Mutating a nanobody against a CGGC domain protein

A helical phenylalanine, flanked by an alanine and a loop histidine, marks the site on this target, a CGGC domain-containing protein from Desulfolutivibrio. All structures and binding effects here are predictions from computer models, not measurements.

Target sequence: MAHIGILICGRYSSCAGGKCLRSMKERVGGFAQYPETEELTLVGYASCGGCPGGNVEYAPLEMIKNGVSVIHLATGMVVGYPPCPYIRQFKEYIESAFHIPVVVGTHPIPLKYQTTHASLPFWKDMGMADLAGRLFAEDRQTMALYD

Starting nanobody: QVQLQESGGGLVQAGGSLRLSCAASGNLSDMDAVGWYRQAPGKERELVASIIGETHTYYADSVKGRFTISRDNAKNTVYLQMNSLKPEDTAVYYCAAVQITEGPFYADDPDHYDYWGQGTQVTVSS

In silico complex, binder last:
Amino acid sequence: MAHIGILICGRYSSCAGGKCLRSMKERVGGFAQYPETEELTLVGYASCGGCPGGNVEYAPLEMIKNGVSVIHLATGMVVGYPPCPYIRQFKEYIESAFHIPVVVGTHPIPLKYQTTHASLPFWKDMGMADLAGRLFAEDRQTMALYD
Amino acid sequence: QVQLQESGGGLVQAGGSLRLSCAASGNLSDMDAVGWYRQAPGKERELVASIIGETHTYYADSVKGRFTISRDNAKNTVYLQMNSLKPEDTAVYYCAAVQITEGPFYADDPDHYDYWGQGTQVTVSS
């Protein structure tokens, strides 16, 4: 059983978990790595609290009290307008401070975002295409549900 | 407030086992994190194992698979089970605890723990 925590970018907190929770249910994007036989349980959902993301220092402790085993940094941190420049610092802090595995990404990303995001601040300079990694996808569901 | 007292140290042959206990005089369940640290002669104090909350455990690479941290709030005690001991494990072992109220917190930083025991010596002969 995997106990999932999700941290989202404060800029995208109005979506009620939409794409993140859908991708967890469908086991796509960052959630594709879990065996089908492993039950996934959401035990925490929190915002970074707004730039520069101070809530990242506190949210993991509360998720630990709920038995979190892995924290996902939501895809909006990678592909926001602009991408979050602090996402690697968040991952590094959580892993170093609390020794909780951190996965970059929740929902998958349409492959076209490599082009549409190319000129955004931080995209090239912070290596967001590399950070997104296997989140890129071309399938119809990704284009319909995660664009 | 808590006071911590370690016990269970001693002399043991390589390959042997020891179980360290960290008894608390206060309410250990109020502590968000408890760690076992060790300090060998001439070396810095280093984190060996930690438990955050009730079940979130971490182990230094040098002890992973050999040591187990556990917490028994009913007995107000934290344990370190040490198996397959090596001469390199020879050190004074300290338990430390903290109630995390402000950030940033790092489990590996001894300055982030407020309560410390006096230590117990573990000596592993070759």

Numbering is sequential along each chain. Mutations always belong to the binder, and each mutant is compared with the incumbent, the best design so far.

1. Binder Ile52 in CDR2 rests against target Ile64 and Phe98, and binder Tyr58 against target His99. What is the predicted binding outcome of I52L+Y58V? An improvement, so this mutant becomes the incumbent. Leu52 and Val58 keep the same partners. These aliphatic shapes may fit more comfortably, but neither can be credited alone.

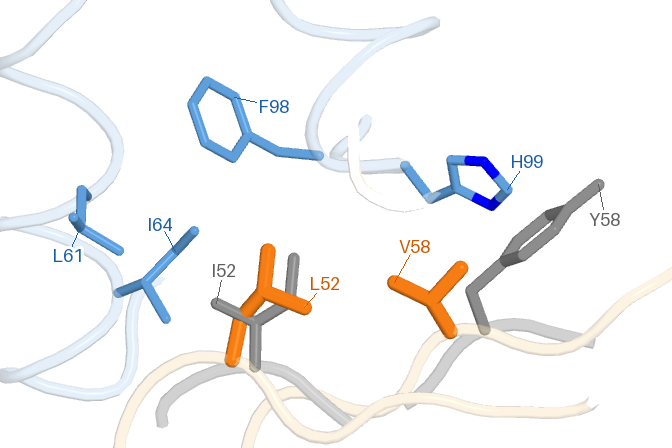
I52L+Y58V near target Ile64, Phe98 and His99, with old side chains gray, new ones orange and target residues blue. Only one of the repeated predictions is pictured each time, with dashes for its possible hydrogen bonds; the description keeps to bonds found in a majority of the models.

2. Binder Tyr106 in CDR3 lies along target Tyr93, Ser96 and Ala97. Does Y106R improve the modelled fit? No, predicted binding worsens. Arginine hydrogen-bonds to Ser96 and still meets Ala97, but leaves Tyr93. Binder Pro104 also loses Tyr93, and binder Asp108 its bond to target His99. A flexible, charged chain probably covers this helix less well than a ring.

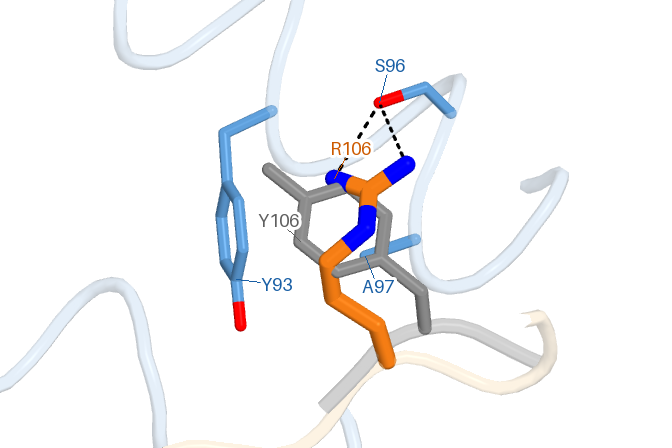
Y106R beside target Tyr93, Ser96 and Ala97.

3. Binder Leu52 and His56 meet target Ile64 and Phe98, with His56 bonding to the Phe98 backbone. Binder Glu102 grazes target Tyr58, while binder Phe105 touches Phe98 and makes a backbone hydrogen bond to target Tyr93. Would L52Y+H56L+E102F+F105I be expected to hold the target more firmly? No, far less firmly, and no reliable bound structure emerges. Leucine cannot make histidine's side-chain bond, and the packing around Phe98 probably suffers too.

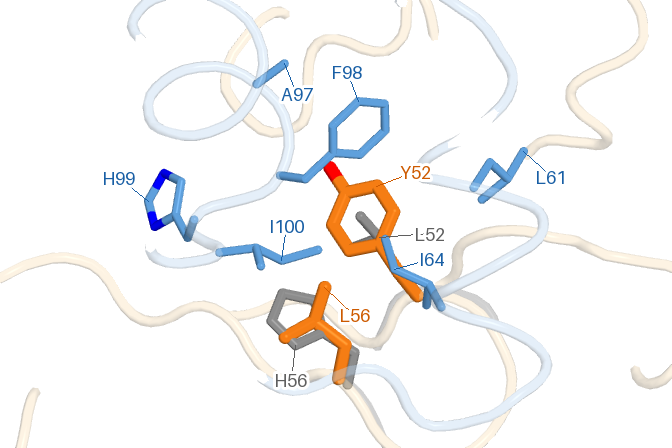
L52Y and H56L overlaid on the incumbent's pose, near target Ile64, Phe98 and Ile100.

4. Binder Asp108 in CDR3 hydrogen-bonds to target His99. True or false: D108Y is predicted to bind less tightly than the incumbent. True, by a wide margin, and its placement becomes uncertain. A bulky ring may not fit where the short acid sits.

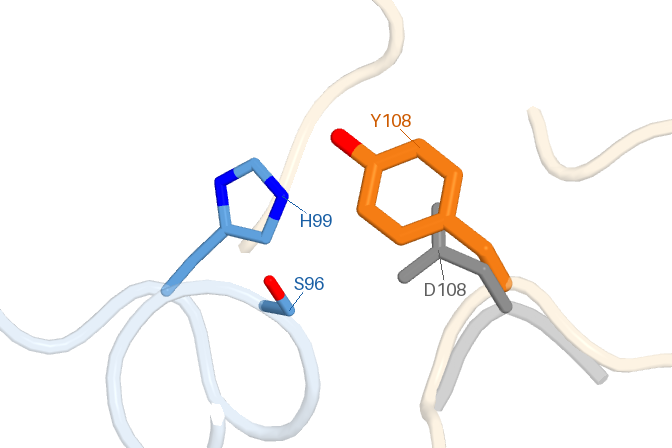
D108Y beside target Ser96 and His99.

5. Binder Pro104 meets target Glu57 and Tyr93, and binder Tyr106 covers target Tyr93, Ser96 and Ala97. Binder Met31 and Asp114 have no lasting contacts. How would the computed affinity of M31F+P104D+Y106G+D114N compare? It is lower. Asp104 only brushes Glu57, Gly106 only brushes Ala97, and the other two stay clear. Lost packing is a likely cause, perhaps along with repulsion between the acids.

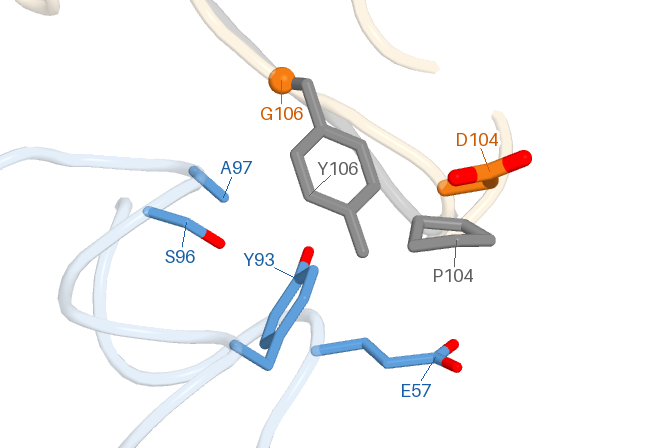
P104D and Y106G near target Glu57, Tyr93, Ser96 and Ala97.

6. The backbone of binder Gly103 hydrogen-bonds to target Tyr58, and binder Asp108 bonds to target His99. In which direction, if any, does G103R+D108E move predicted binding? Downward. Glu108 keeps the bond and adds packing against His99, but Arg103 merely skims Tyr58. The lost backbone bond is the likelier culprit, though neither mutation is tested alone.

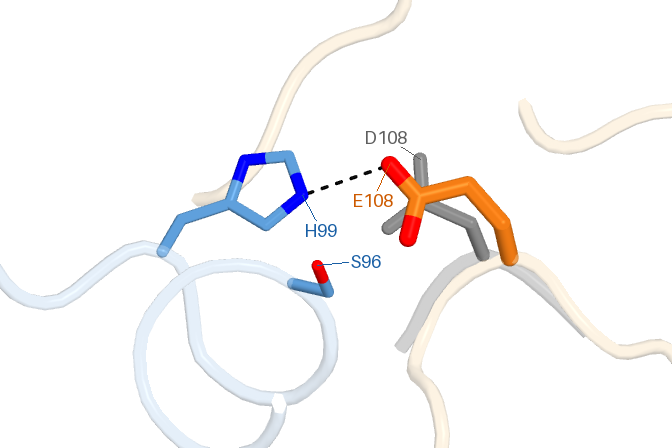
D108E beside target Ser96 and His99.

7. Binder Phe105 leans on target Phe98 and bonds through its backbone to target Tyr93. What does F105W do to predicted binding? It improves it, and this mutant becomes the incumbent. Trp105 keeps the same contacts, so the gain may come from its broader ring covering more of the hydrophobic surface.

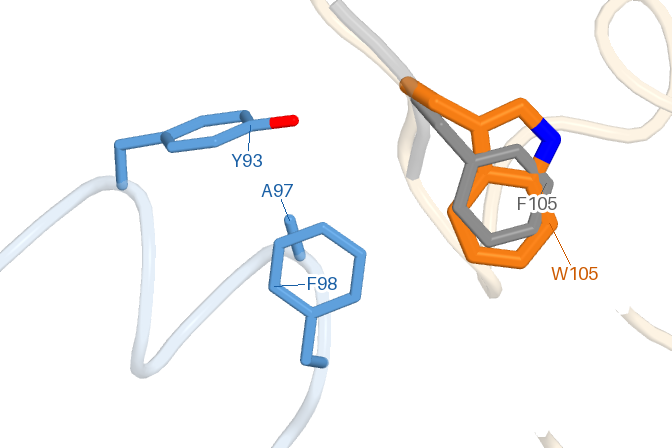
F105W beside target Tyr93, Ala97 and Phe98.

8. Binder Leu52 sits against target Ile64 and Phe98. Does L52R improve complementarity in the model? No, predicted binding is much worse, with no dependable arrangement of the complex. A long, charged side chain is probably costly to bury against these nonpolar partners.

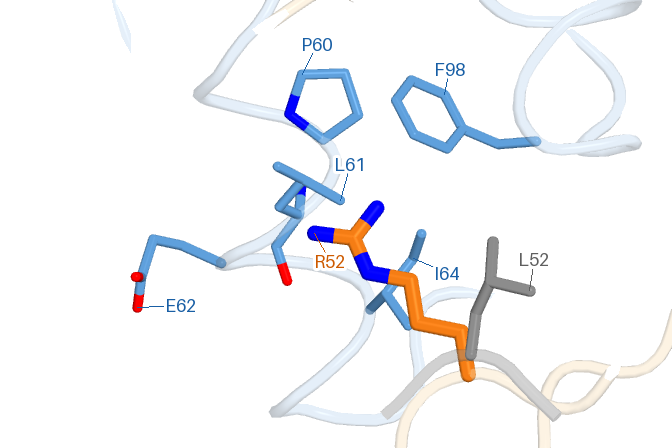
L52R overlaid on the incumbent's pose, near target Leu61, Ile64 and Phe98.

9. Binder Gly53, Tyr59 and Glu102 lightly touch target Ile64, His99 and Tyr58, respectively, while binder Pro104 meets target Glu57 and Tyr93. Would G53S+Y59W+E102M+P104N be expected to grip more firmly? Yes, and all four mutations are carried forward. Ser53 nestles against Ile64 and hydrogen-bonds to its backbone, and the Asn104 backbone bonds to Glu57, while Trp59 and Met102 remain peripheral. Binder Val58 gains target Phe98, although binder Asp108 loses its bond to His99. The new hydrogen bonds plausibly help, but the credit belongs to the set.

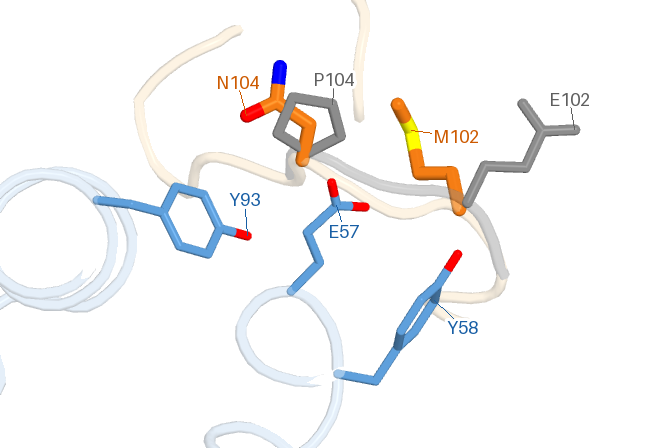
E102M and P104N near target Glu57, Tyr58 and Tyr93.

10. Binder His56 bonds to the target Phe98 backbone, binder Trp59 grazes target His99, and binder Trp105 and Tyr106 cover the target helix from Tyr93 to Phe98. True or false: H56Y+W59S+W105L+Y106L has weaker predicted binding. True, far weaker, and the model cannot place it with confidence. Losing both CDR3 rings probably strips away packing, and tyrosine may be unable to reproduce the histidine's bond.

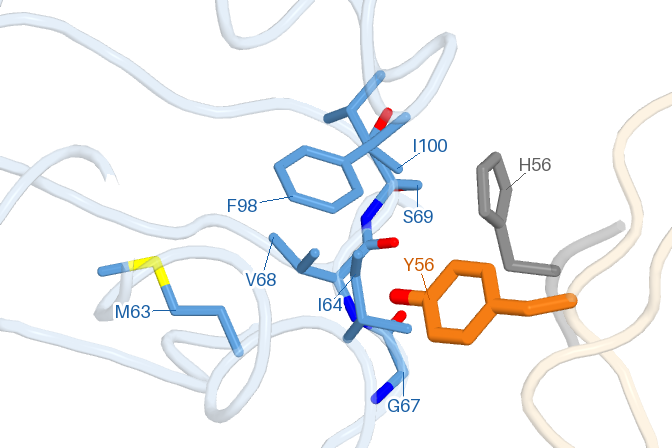
H56Y overlaid on the incumbent's pose, near target Ile64, Gly67, Phe98 and Ile100.

11. Binder Leu52, Ser53 and His56 hold the patch around target Ile64 and Phe98, and binder Ile100 touches target Leu61. Imagine a version with L52V+S53G+H56G+I100L: how would its predicted affinity compare? It is much lower, with no settled binding position. Shrinking three CDR2 side chains likely removes both packing and hydrogen bonds. The effect of I100L cannot be separated out.

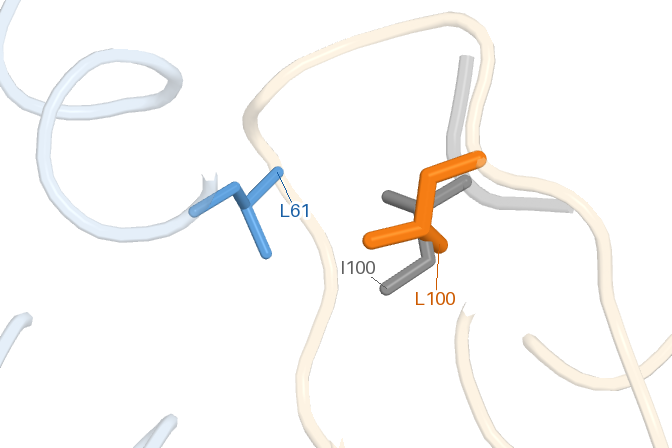
I100L overlaid on the incumbent's pose, beside target Leu61.

12. Binder Leu52 contacts target Ile64 and Phe98, while binder Trp59 just reaches target His99. Which way, if any, does L52F+W59L shift computed binding? Sharply downward. Phe52 keeps both partners, but Leu59 has no steady contact. Binder Val58 loses Phe98, while binder Asp108 regains its bond to His99. A ring at 52 may crowd the patch, though these contacts hardly explain so large a drop.

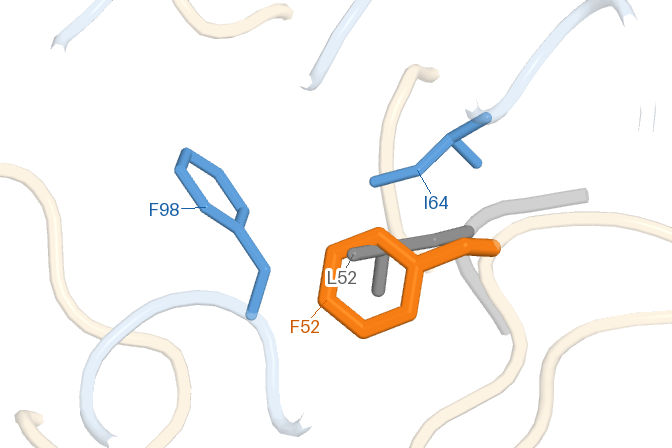
L52F beside target Ile64 and Phe98.

13. Binder Val58 and Trp105 both meet target Phe98, and binder Trp59 and Thr101 skim target His99 and Tyr58, respectively. What is the predicted outcome of V58L+W59Y+T101V+W105V? A large reduction, with no trustworthy model of the complex. Valine's small reach at 105 is a reasonable suspect, since tryptophan outperforms even phenylalanine there, but the other mutations may contribute.

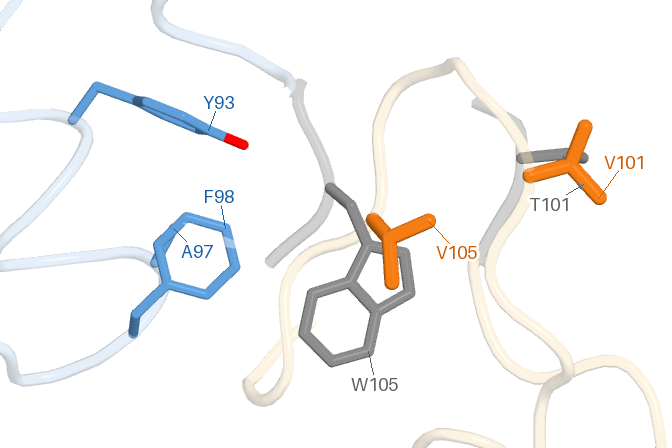
T101V and W105V overlaid on the incumbent's pose, near target Tyr93, Ala97 and Phe98.

14. Binder Gly103, Asn104 and Trp105 make backbone bonds to target Tyr58, Glu57 and Tyr93, respectively, and binder Tyr106 lies along the helix. Does G103D+N104Q+W105F+Y106D improve the modelled interface? No, predicted binding is far worse. Gln104 adds contact with Glu57, and Asp103 bonds to Tyr58 but brings its negative charge close to Glu57. Phe105 loses target Phe98, and Asp106 retains only target Ala97. Elsewhere, the binder loses its Asp32 salt bridge to target Lys65 and its Ser53 contacts with target Ile64. New hydrogen bonds from binder Thr55, Trp59 and Asp108 apparently cannot offset the repulsion and lost contacts.

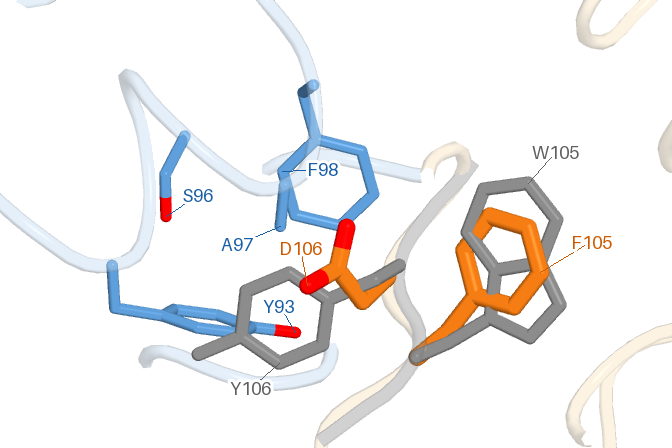
W105F and Y106D near target Tyr93, Ser96, Ala97 and Phe98.

15. Binder Ser53 touches target Ile64 and bonds to its backbone. Would S53P be expected to hold on more firmly? No, much less firmly, and the binding position becomes unclear. Proline cannot donate a hydrogen bond. Because earlier incumbents manage with glycine here, proline's rigid ring probably also distorts CDR2.

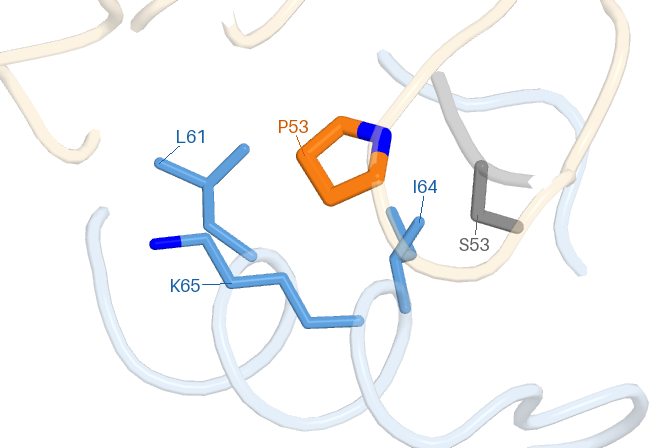
S53P overlaid on the incumbent's pose, near target Leu61, Ile64 and Lys65.

16. Binder Trp105 and Tyr106 together cover target Tyr93, Ser96, Ala97 and Phe98. True or false: W105I+Y106I is predicted to bind less tightly. True, far less tightly, with no convincing bound structure. Isoleucine is hydrophobic too, so the size and flat shape of the rings seem to matter.

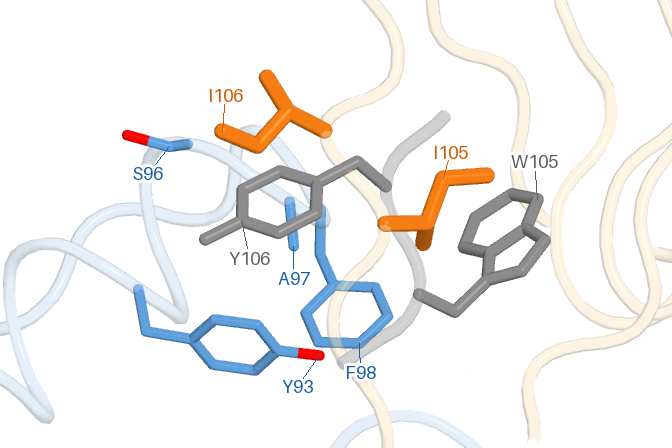
W105I+Y106I near target Tyr93, Ser96, Ala97 and Phe98.

The best design overall is mutant 9, carrying I52L+G53S+Y58V+Y59W+E102M+P104N+F105W. It is predicted to bind far better than the starting nanobody, and its interface is modelled with confidence.

Final sequence: QVQLQESGGGLVQAGGSLRLSCAASGNLSDMDAVGWYRQAPGKERELVASILSETHTVWADSVKGRFTISRDNAKNTVYLQMNSLKPEDTAVYYCAAVQITMGNWYADDPDHYDYWGQGTQVTVSS

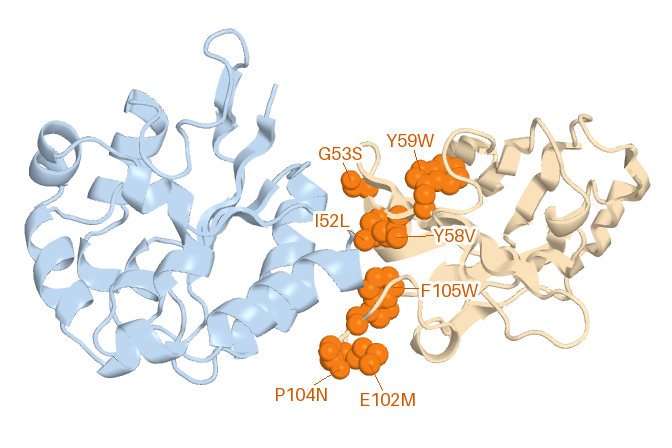
The final complex, with the target pale blue, the binder pale orange and side chains that differ from the start as orange spheres.

The predictions favor a binder that surrounds target Phe98 and Ile64 with well-fitted hydrophobic side chains: leucine at 52, valine at 58 and tryptophan at 105. Tyrosine at 106 covers the adjoining helix. Around this core, binder Ser53 and His56 hydrogen-bond to the target backbone, and the backbone of binder residues 103, 104, 105 and 107 bonds to target Tyr58, Glu57, Tyr93 and Ala97, respectively. Binder Asp32 pairs with target Lys65, and binder Ile100 covers target Leu61.

Single mutations argue against arginine at 52 or 106, proline at 53 and tyrosine at 108. Combined mutations suggest, less certainly, avoiding rings at 52, aliphatic side chains at 105 and 106, replacements for His56 or Gly103, and acids near target Glu57.